Target, a bacterial adenosine 5'-phosphosulfate reductase: MTAVTRTRKELKAETLVGAALEYPGTAGITCSFQAGGIALLSIIRRFRRDIPVLFVDTGLHFTETYAFRDRLAREWDLNLVNITPGDLSADGPSDDLPHTNPDLCCRLRKVEPLLRTLEDYDIWFTALRRDQAPTRAATPRIDRYRLPTGKQLIKVNPIVDWTWEEVLEFSRGNHLPLHPLYAAGYPSIGCAPCTSLPVDPSDARSGRWNGTRTECGIHPPSEKGPA

Starting design, a 90-residue minibinder: MSRRRRFDDDDDEEDRDFFRELLDDIRELMRLVRKMQSGGGGPDPDGGKKFKSRMNRLMQRLRNSDMDDFLPIIMELLEVMMDRRRRRRR

Predicted starting complex, target first:
Amino acid sequence: MTAVTRTRKELKAETLVGAALEYPGTAGITCSFQAGGIALLSIIRRFRRDIPVLFVDTGLHFTETYAFRDRLAREWDLNLVNITPGDLSADGPSDDLPHTNPDLCCRLRKVEPLLRTLEDYDIWFTALRRDQAPTRAATPRIDRYRLPTGKQLIKVNPIVDWTWEEVLEFSRGNHLPLHPLYAAGYPSIGCAPCTSLPVDPSDARSGRWNGTRTECGIHPPSEKGPA
Amino acid sequence: MSRRRRFDDDDDEEDRDFFRELLDDIRELMRLVRKMQSGGGGPDPDGGKKFKSRMNRLMQRLRNSDMDDFLPIIMELLEVMMDRRRRRRR
Repeated sequence: MTAVTRTRKELKAETLVGAALEYPGTAGITCSFQAGGIALLSIIRRFRRDIPVLFVDTGLHFTETYAFRDRLAREWDLNLVNITPGDLSADGPSDDLPHTNPDLCCRLRKVEPLLRTLEDYDIWFTALRRDQAPTRAATPRIDRYRLPTGKQLIKVNPIVDWTWEEVLEFSRGNHLPLHPLYAAGYPSIGCAPCTSLPVDPSDARSGRWNGTRTECGIHPPSEKGPA
Repeated sequence: MSRRRRFDDDDDEEDRDFFRELLDDIRELMRLVRKMQSGGGGPDPDGGKKFKSRMNRLMQRLRNSDMDDFLPIIMELLEVMMDRRRRRRR
């Protein structure tokens, strides 16, 4: 294979990104600094180098995730928007909430802060892929997303039909950095308390939440919010 | 359709030209949609013809590049944009 050959899927993703950015309003990409997110971010930056990069900082990520985020943000001069949970009142999560009630933990530290931030956005890019989990198999490429407040925005999933292998091939061909925990055998990386090595190598997310959950509530299979 | 090398200057220039032309068609279609939806003072009688003409050109460009299967993606984006503008007017 000569150097990088643009695939049809790459061309479609790049064209959709360019077209979506013609829509008036503020655009942003949520990025957990996993390979798919970095691949999509690199495509978006071909059009808008200062695209807001929305990082949901739960406070519970691996040290390696924070170090990687900081290095890439410095090297690429990213417009990083750090989304924190805000005020977790005395009636909020306990010290051990990730283990005792992971649904509530994700809602308070991840879903609700992100939804509040998205009130300022009109176009929401995500690196969702259908091959990530059975719950994502029907994910549309473009979706009208309604926030709990009633605001509507356009959710755009440009790499929705890419496989994991296609993400890696794109990353290699474009010399993109990869999350360091992939080398340690983590095919899906979330918060440290809820991420372990998968028990089933063919199911990249089986190590998430000790296999008891497949989604955090940000990307429900329907347009309903978290349970 | 022949493969294109990413770092070959001729291949890169041809890809950029195709890409630019495709995006220009999409931009014009979006502009026409916005113009038709903002016509409180009366519809532009040529707006529908201009839209159809540009859509035909886009479809021909996709066909010539063996990308017919991308048309549904473009139509979906345009439909989402038309729905949002219609709702804002209410």

The site pairs a target helix running from Arg8 to Glu22, followed by Tyr23, with neighbouring strands carrying Ile123, Ile142, Arg144 and Ile154. The binder's first helix lies against that target helix, while its third reaches across to the strands. All structures and binding effects here are computed, not measured in a lab. Each variant is built on, and compared with, the working design, meaning the best one so far.

F70Y/D83Y replaces binder Phe70, which rests on target Lys12 and Thr15, and Asp83, which forms a salt bridge with target Arg144. The variant is predicted to bind about as strongly as the starting design. Tyr70 keeps both contacts and hydrogen-bonds to the Lys12 backbone, while Tyr83 only grazes Arg144. Gain and loss may cancel.

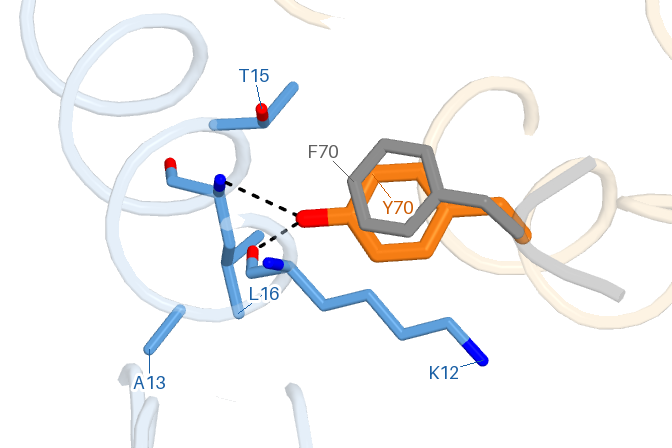
F70Y, with the old side chain in gray, the new one in orange, and target Lys12, Ala13, Thr15 and Leu16 in blue. Dashes in these pictures mark polar contacts in a single prediction; the text follows the consensus of the predictions, so the two can differ.

R3Q/F18G changes two binder residues with no persistent target contact. Here's what it does in the model: it leaves predicted affinity about the same. The binder shifts, but neither new residue engages the target.

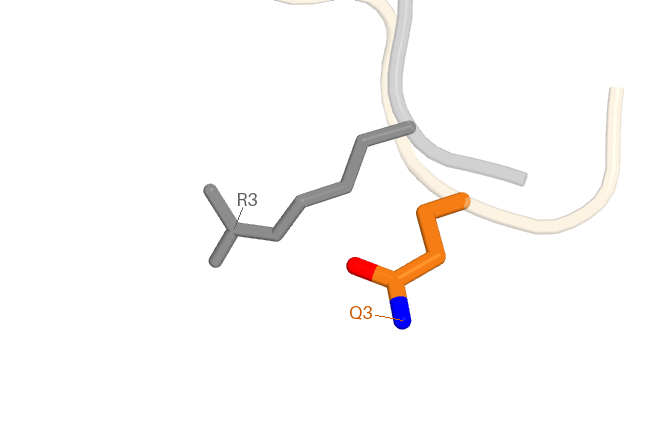
R3Q, with the old binder overlaid on the new pose and no target residue near enough to draw.

R5F/F7L alters binder Arg5 and Phe7, both clear of the interface. Predicted binding resembles that of the working design. Phe5 just brushes target Arg6 and Leu7 finds no partner, so little surface seems to be added.

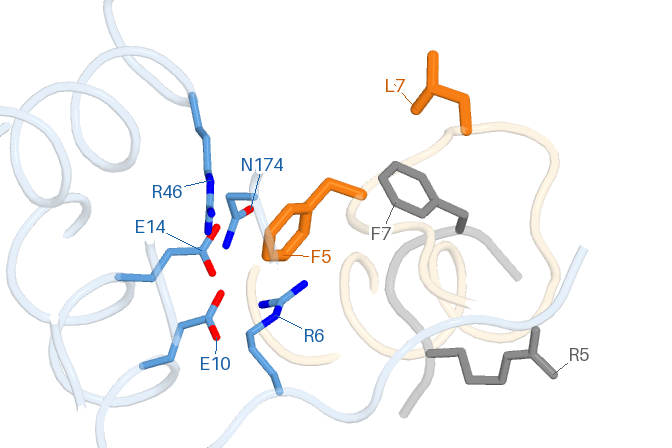
R5F/F7L near target Arg6, Glu10 and Glu14, with the old binder overlaid on the new pose.

R3P/R5D removes two arginines from the binder's N-terminal loop, neither holding the target. This variant is expected to bind about as well as the working design. The pose moves, but Pro3 stays free and Asp5 scarcely reaches target Thr5.

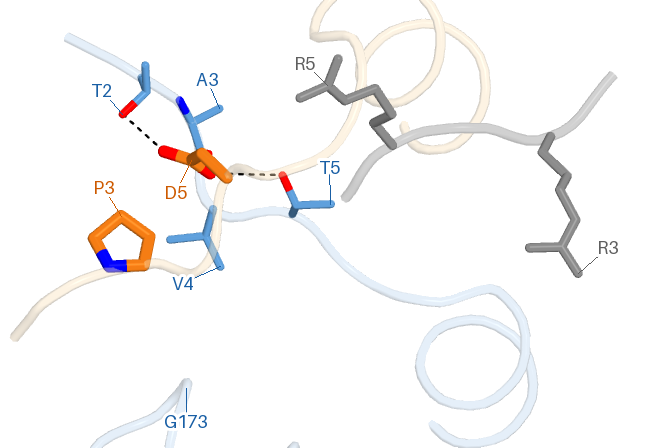
R3P/R5D near target Ala3, Val4 and Thr5, with the old binder overlaid on the new pose.

R3L/F19N changes the unengaged Arg3 and binder Phe19, which lies against target Leu11, Glu14 and Thr15. The modelled result is essentially unchanged affinity. Asn19 trades that packing for a hydrogen bond to Glu14, suggesting that an aromatic ring is optional here.

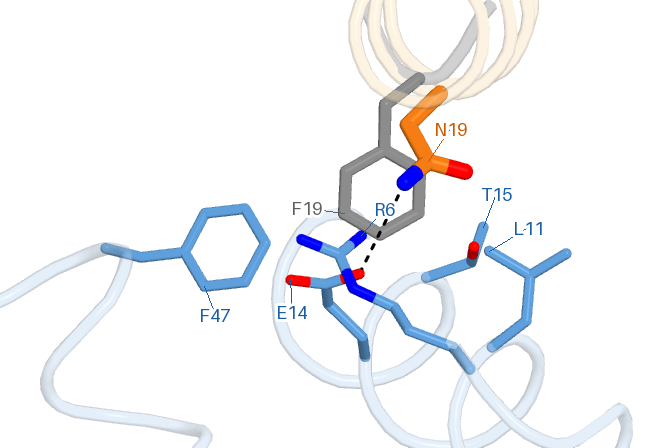
F19N beside target Leu11, Glu14 and Thr15.

R6E/L23I substitutes binder Arg6, which has no steady partner, and Leu23, which sits on target Gly18 and Phe47. Computed binding roughly matches that of the working design. Ile23 keeps Gly18 and exchanges Phe47 for target Glu22. Glycine has no side chain, so it presumably leaves room for differently shaped hydrophobic groups.

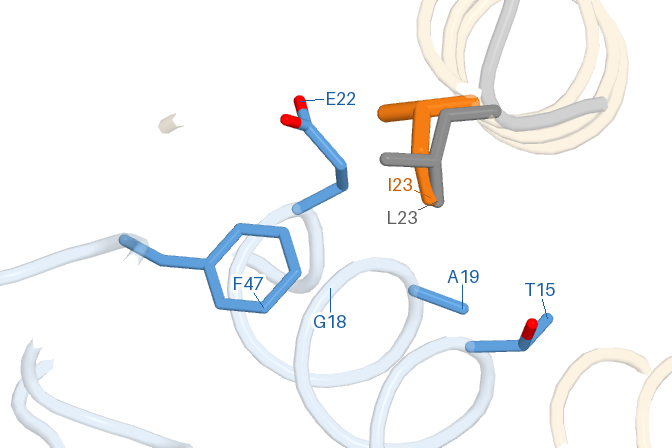
L23I beside target Gly18, Glu22 and Phe47.

R6F/L23T revisits the binder's free Arg6 and the Leu23 covering target Gly18 and Phe47. The variant is predicted to bind less strongly. Binder Phe6 reaches target Val4, Thr23 touches only target Glu22, and the shifted binder loses contacts with target Ile142 and Arg144. Threonine may be too small and polar to cover Gly18, though Phe6 could share the blame.

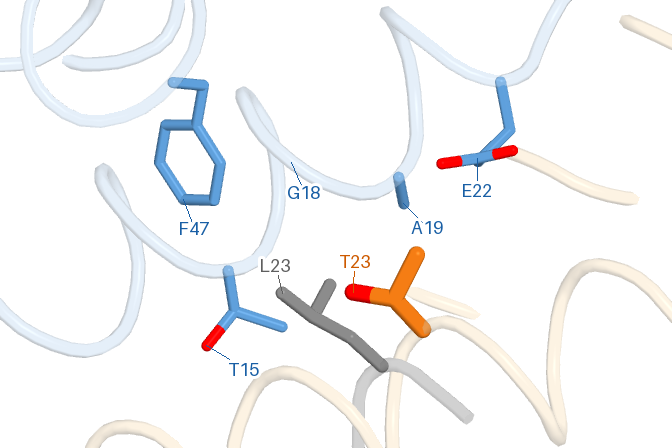
L23T beside target Gly18, Glu22 and Phe47.

R5P/F7V again changes binder Arg5 and Phe7, both off the interface. Here's its predicted effect: affinity stays about where it was. Neither replacement settles against the target.

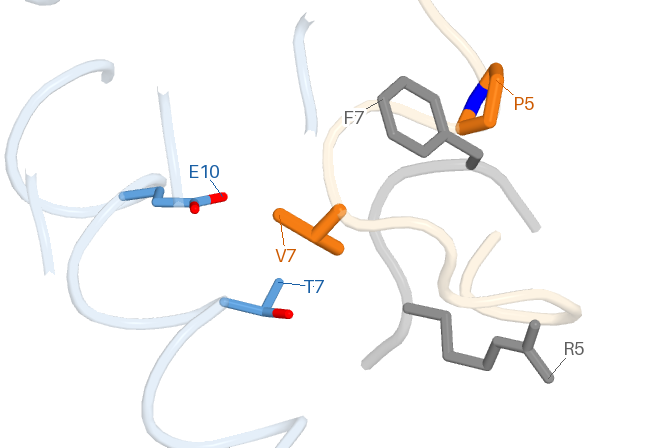
R5P/F7V near target Thr7 and Glu10, with the old binder overlaid on the new pose.

R3H/L23Y replaces the free Arg3 and puts a ring where binder Leu23 meets target Gly18 and Phe47. Modelled binding is on a par with the working design. The tyrosine keeps both contacts, so bulk appears tolerated. Binder Arg27 loses its salt bridge to target Glu22 without an evident net cost.

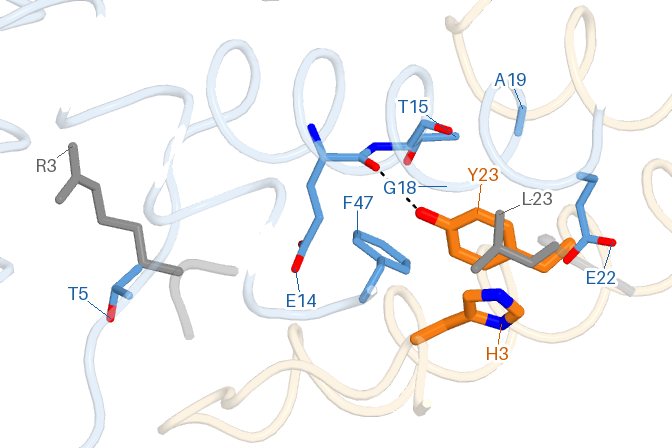
R3H/L23Y, with target Thr5, Gly18, Glu22 and Phe47 among the residues drawn.

L23M/F70L changes a contact on each of the binder's two main interface helices: Leu23 on target Gly18 and Phe47, and Phe70 on target Lys12 and Thr15. It is predicted to bind more strongly, and becomes the working design. Met23 retains Gly18, Leu70 retains both partners, and binder Asp69 now also leans on Lys12. Flexible aliphatic chains may fit the target helix more snugly, but the contacts don't clearly explain the gain, and neither substitution is tested alone.

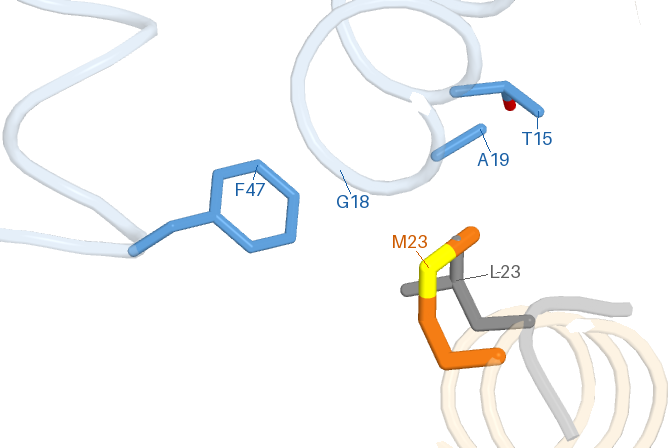
L23M beside target Thr15, Gly18, Ala19 and Phe47.

R3P/M30I changes the free Arg3 and binder Met30, which in the working design touches only target Glu22. Here's what the model gives: higher predicted affinity, so both substitutions are carried forward. The pose adjusts, and Ile30 contacts target Tyr23 as well as Glu22. A branched hydrophobic group against that ring is a plausible reason, since Pro3 makes no contact, although the two effects aren't separated.

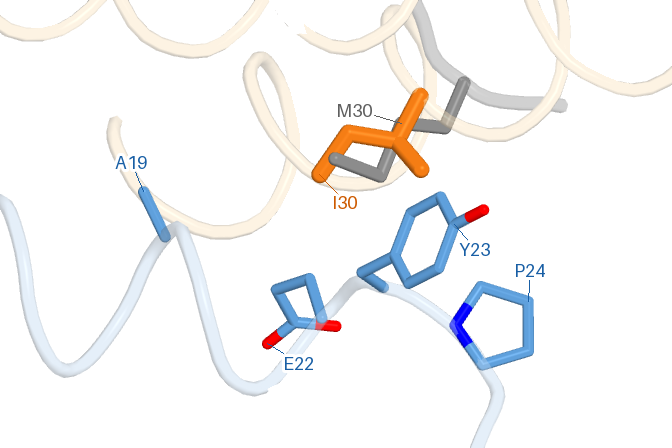
M30I beside target Ala19, Glu22, Tyr23 and Pro24.

F7Y/R27N alters the unengaged Phe7 and binder Arg27, which lies along target Glu22 and pairs with its charge. Predicted binding trails that of the working design. Tyr7 stays free, Asn27 touches Glu22 but cannot form a salt bridge, and the binder shifts. Losing arginine's charge and reach is the likely cost, though the earlier L23Y variant managed without this bridge.

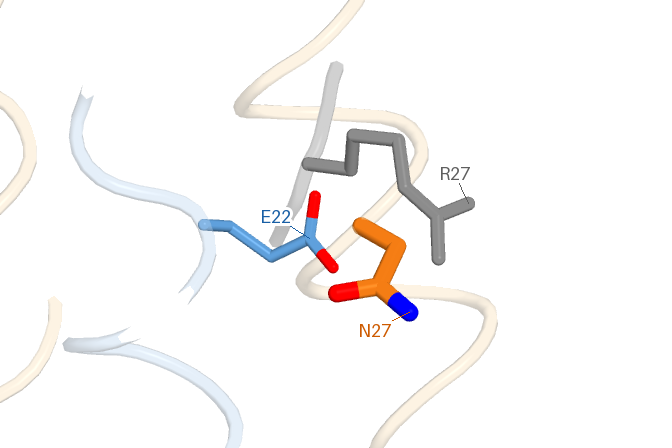
R27N beside target Glu22.

R27M/V80R replaces the same Glu22 partner together with binder Val80, which sits on target Ile142 and Ile154 and makes a backbone hydrogen bond with target Arg144. This variant is expected to bind far less strongly. Met27 keeps the packing without the salt bridge. Arg80 hydrogen-bonds to target Tyr23 but gives up Ile142 and brings its positive charge close to Arg144. The binder moves, and its Asp69 lets go of target Arg8 and Lys12. Charge repulsion on a hydrophobic patch likely compounds the lost bridge.

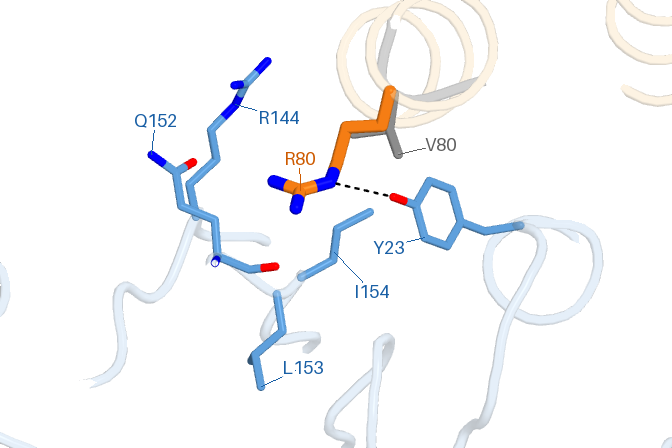
V80R near target Tyr23, Arg144 and Ile154, with the old binder overlaid on the new pose.

S2P/I30V changes binder Ser2, which has no steady contact, and trims Ile30, which rests on target Glu22 and Tyr23. The computed effect on affinity is negligible, and the working design stays. Val30 keeps both contacts, so isoleucine's extra carbon seems dispensable.

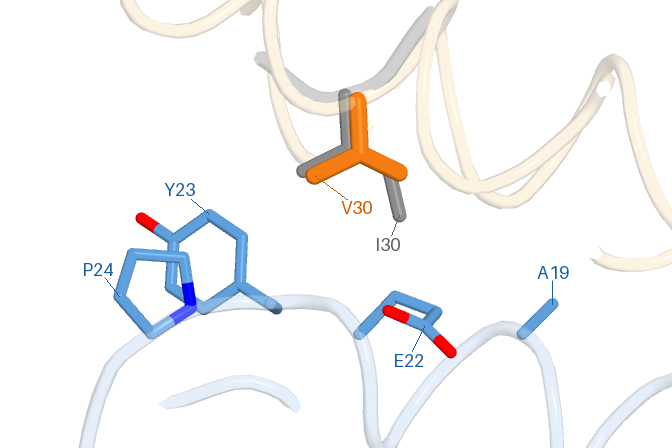
I30V beside target Ala19, Glu22, Tyr23 and Pro24.

S2P/I30Y makes the same change at the free Ser2 but enlarges the residue on target Glu22 and Tyr23. Modelled binding falls below that of the working design. Tyr30 keeps those contacts and adds packing and a backbone hydrogen bond at target Ala19, yet the pose shifts. Since S2P is tolerated alongside valine, tyrosine is the likely cause, perhaps too bulky to let the helices sit as before.

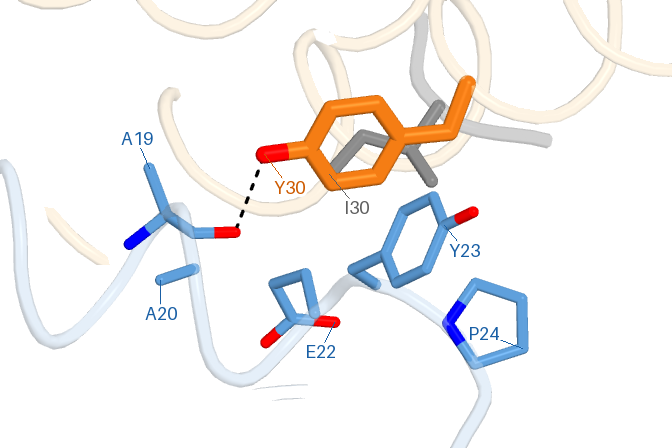
I30Y beside target Ala19, Ala20, Glu22 and Tyr23.

D12R/L77F changes binder Asp12, which has no steady partner, and Leu77, which touches target Ala19, Ala20 and Ile142. The variant is predicted to bind more strongly, and both substitutions are kept. Arg12 stays unengaged, whereas Phe77 reaches target Leu16, Ala20, Tyr23, Ile123, Ile142 and Ile154. The ring appears to fill a hydrophobic pocket between helix and strands that leucine only partly occupies, though an effect of the charge reversal can't be excluded.

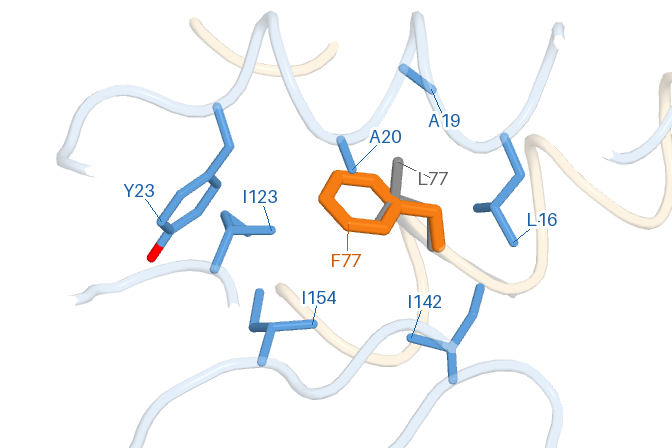
L77F among target Leu16, Ala20, Tyr23, Ile123, Ile142 and Ile154.

That makes the best design overall R3P/D12R/L23M/M30I/F70L/L77F, predicted to bind far better than the start: MSPRRRFDDDDREEDRDFFRELMDDIRELIRLVRKMQSGGGGPDPDGGKKFKSRMNRLMQRLRNSDMDDLLPIIMEFLEVMMDRRRRRRR

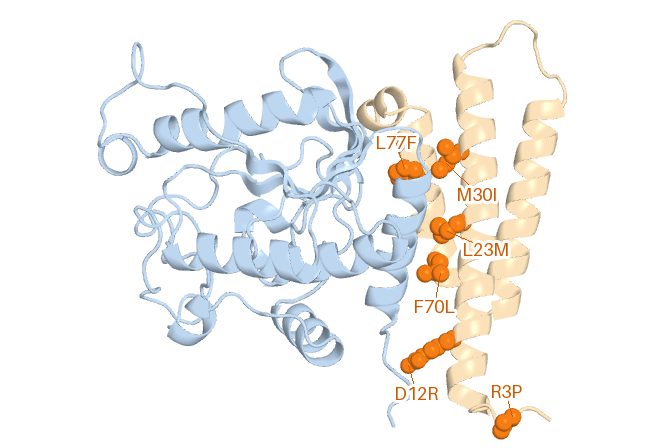
The whole final complex, with the target in pale blue, the binder in pale orange and the substituted side chains as orange spheres.

What the predictions favor against this target is a well-fitted hydrophobic core with complementary charges around it. At binder position 77 they favor a large aromatic in the pocket between target Leu16, Tyr23 and the strand isoleucines. Position 30 suits a compact branched residue, isoleucine or valine, against target Glu22 and Tyr23. Position 23 accepts various sizeable, mostly nonpolar side chains over target Gly18, with methionine favored in combination with Leu70 on target Lys12 and Thr15. Binder Ile26, Ile73, Ile74, Val80 and Met81 complete the modelled core. Around it, binder Arg27 pairs with target Glu22, and binder Asp15, Asp69 and Glu76 pair with target Arg6, Arg8 and Arg141 respectively, though those acids are never varied.

The predictions argue against threonine at 23, tyrosine at 30, a neutral residue at 27 and a positive charge at 80 beside target Arg144, bearing in mind that each comes with a second substitution. Changes at the binder's N-terminus, which mostly stays clear of the target, show no predicted benefit of their own.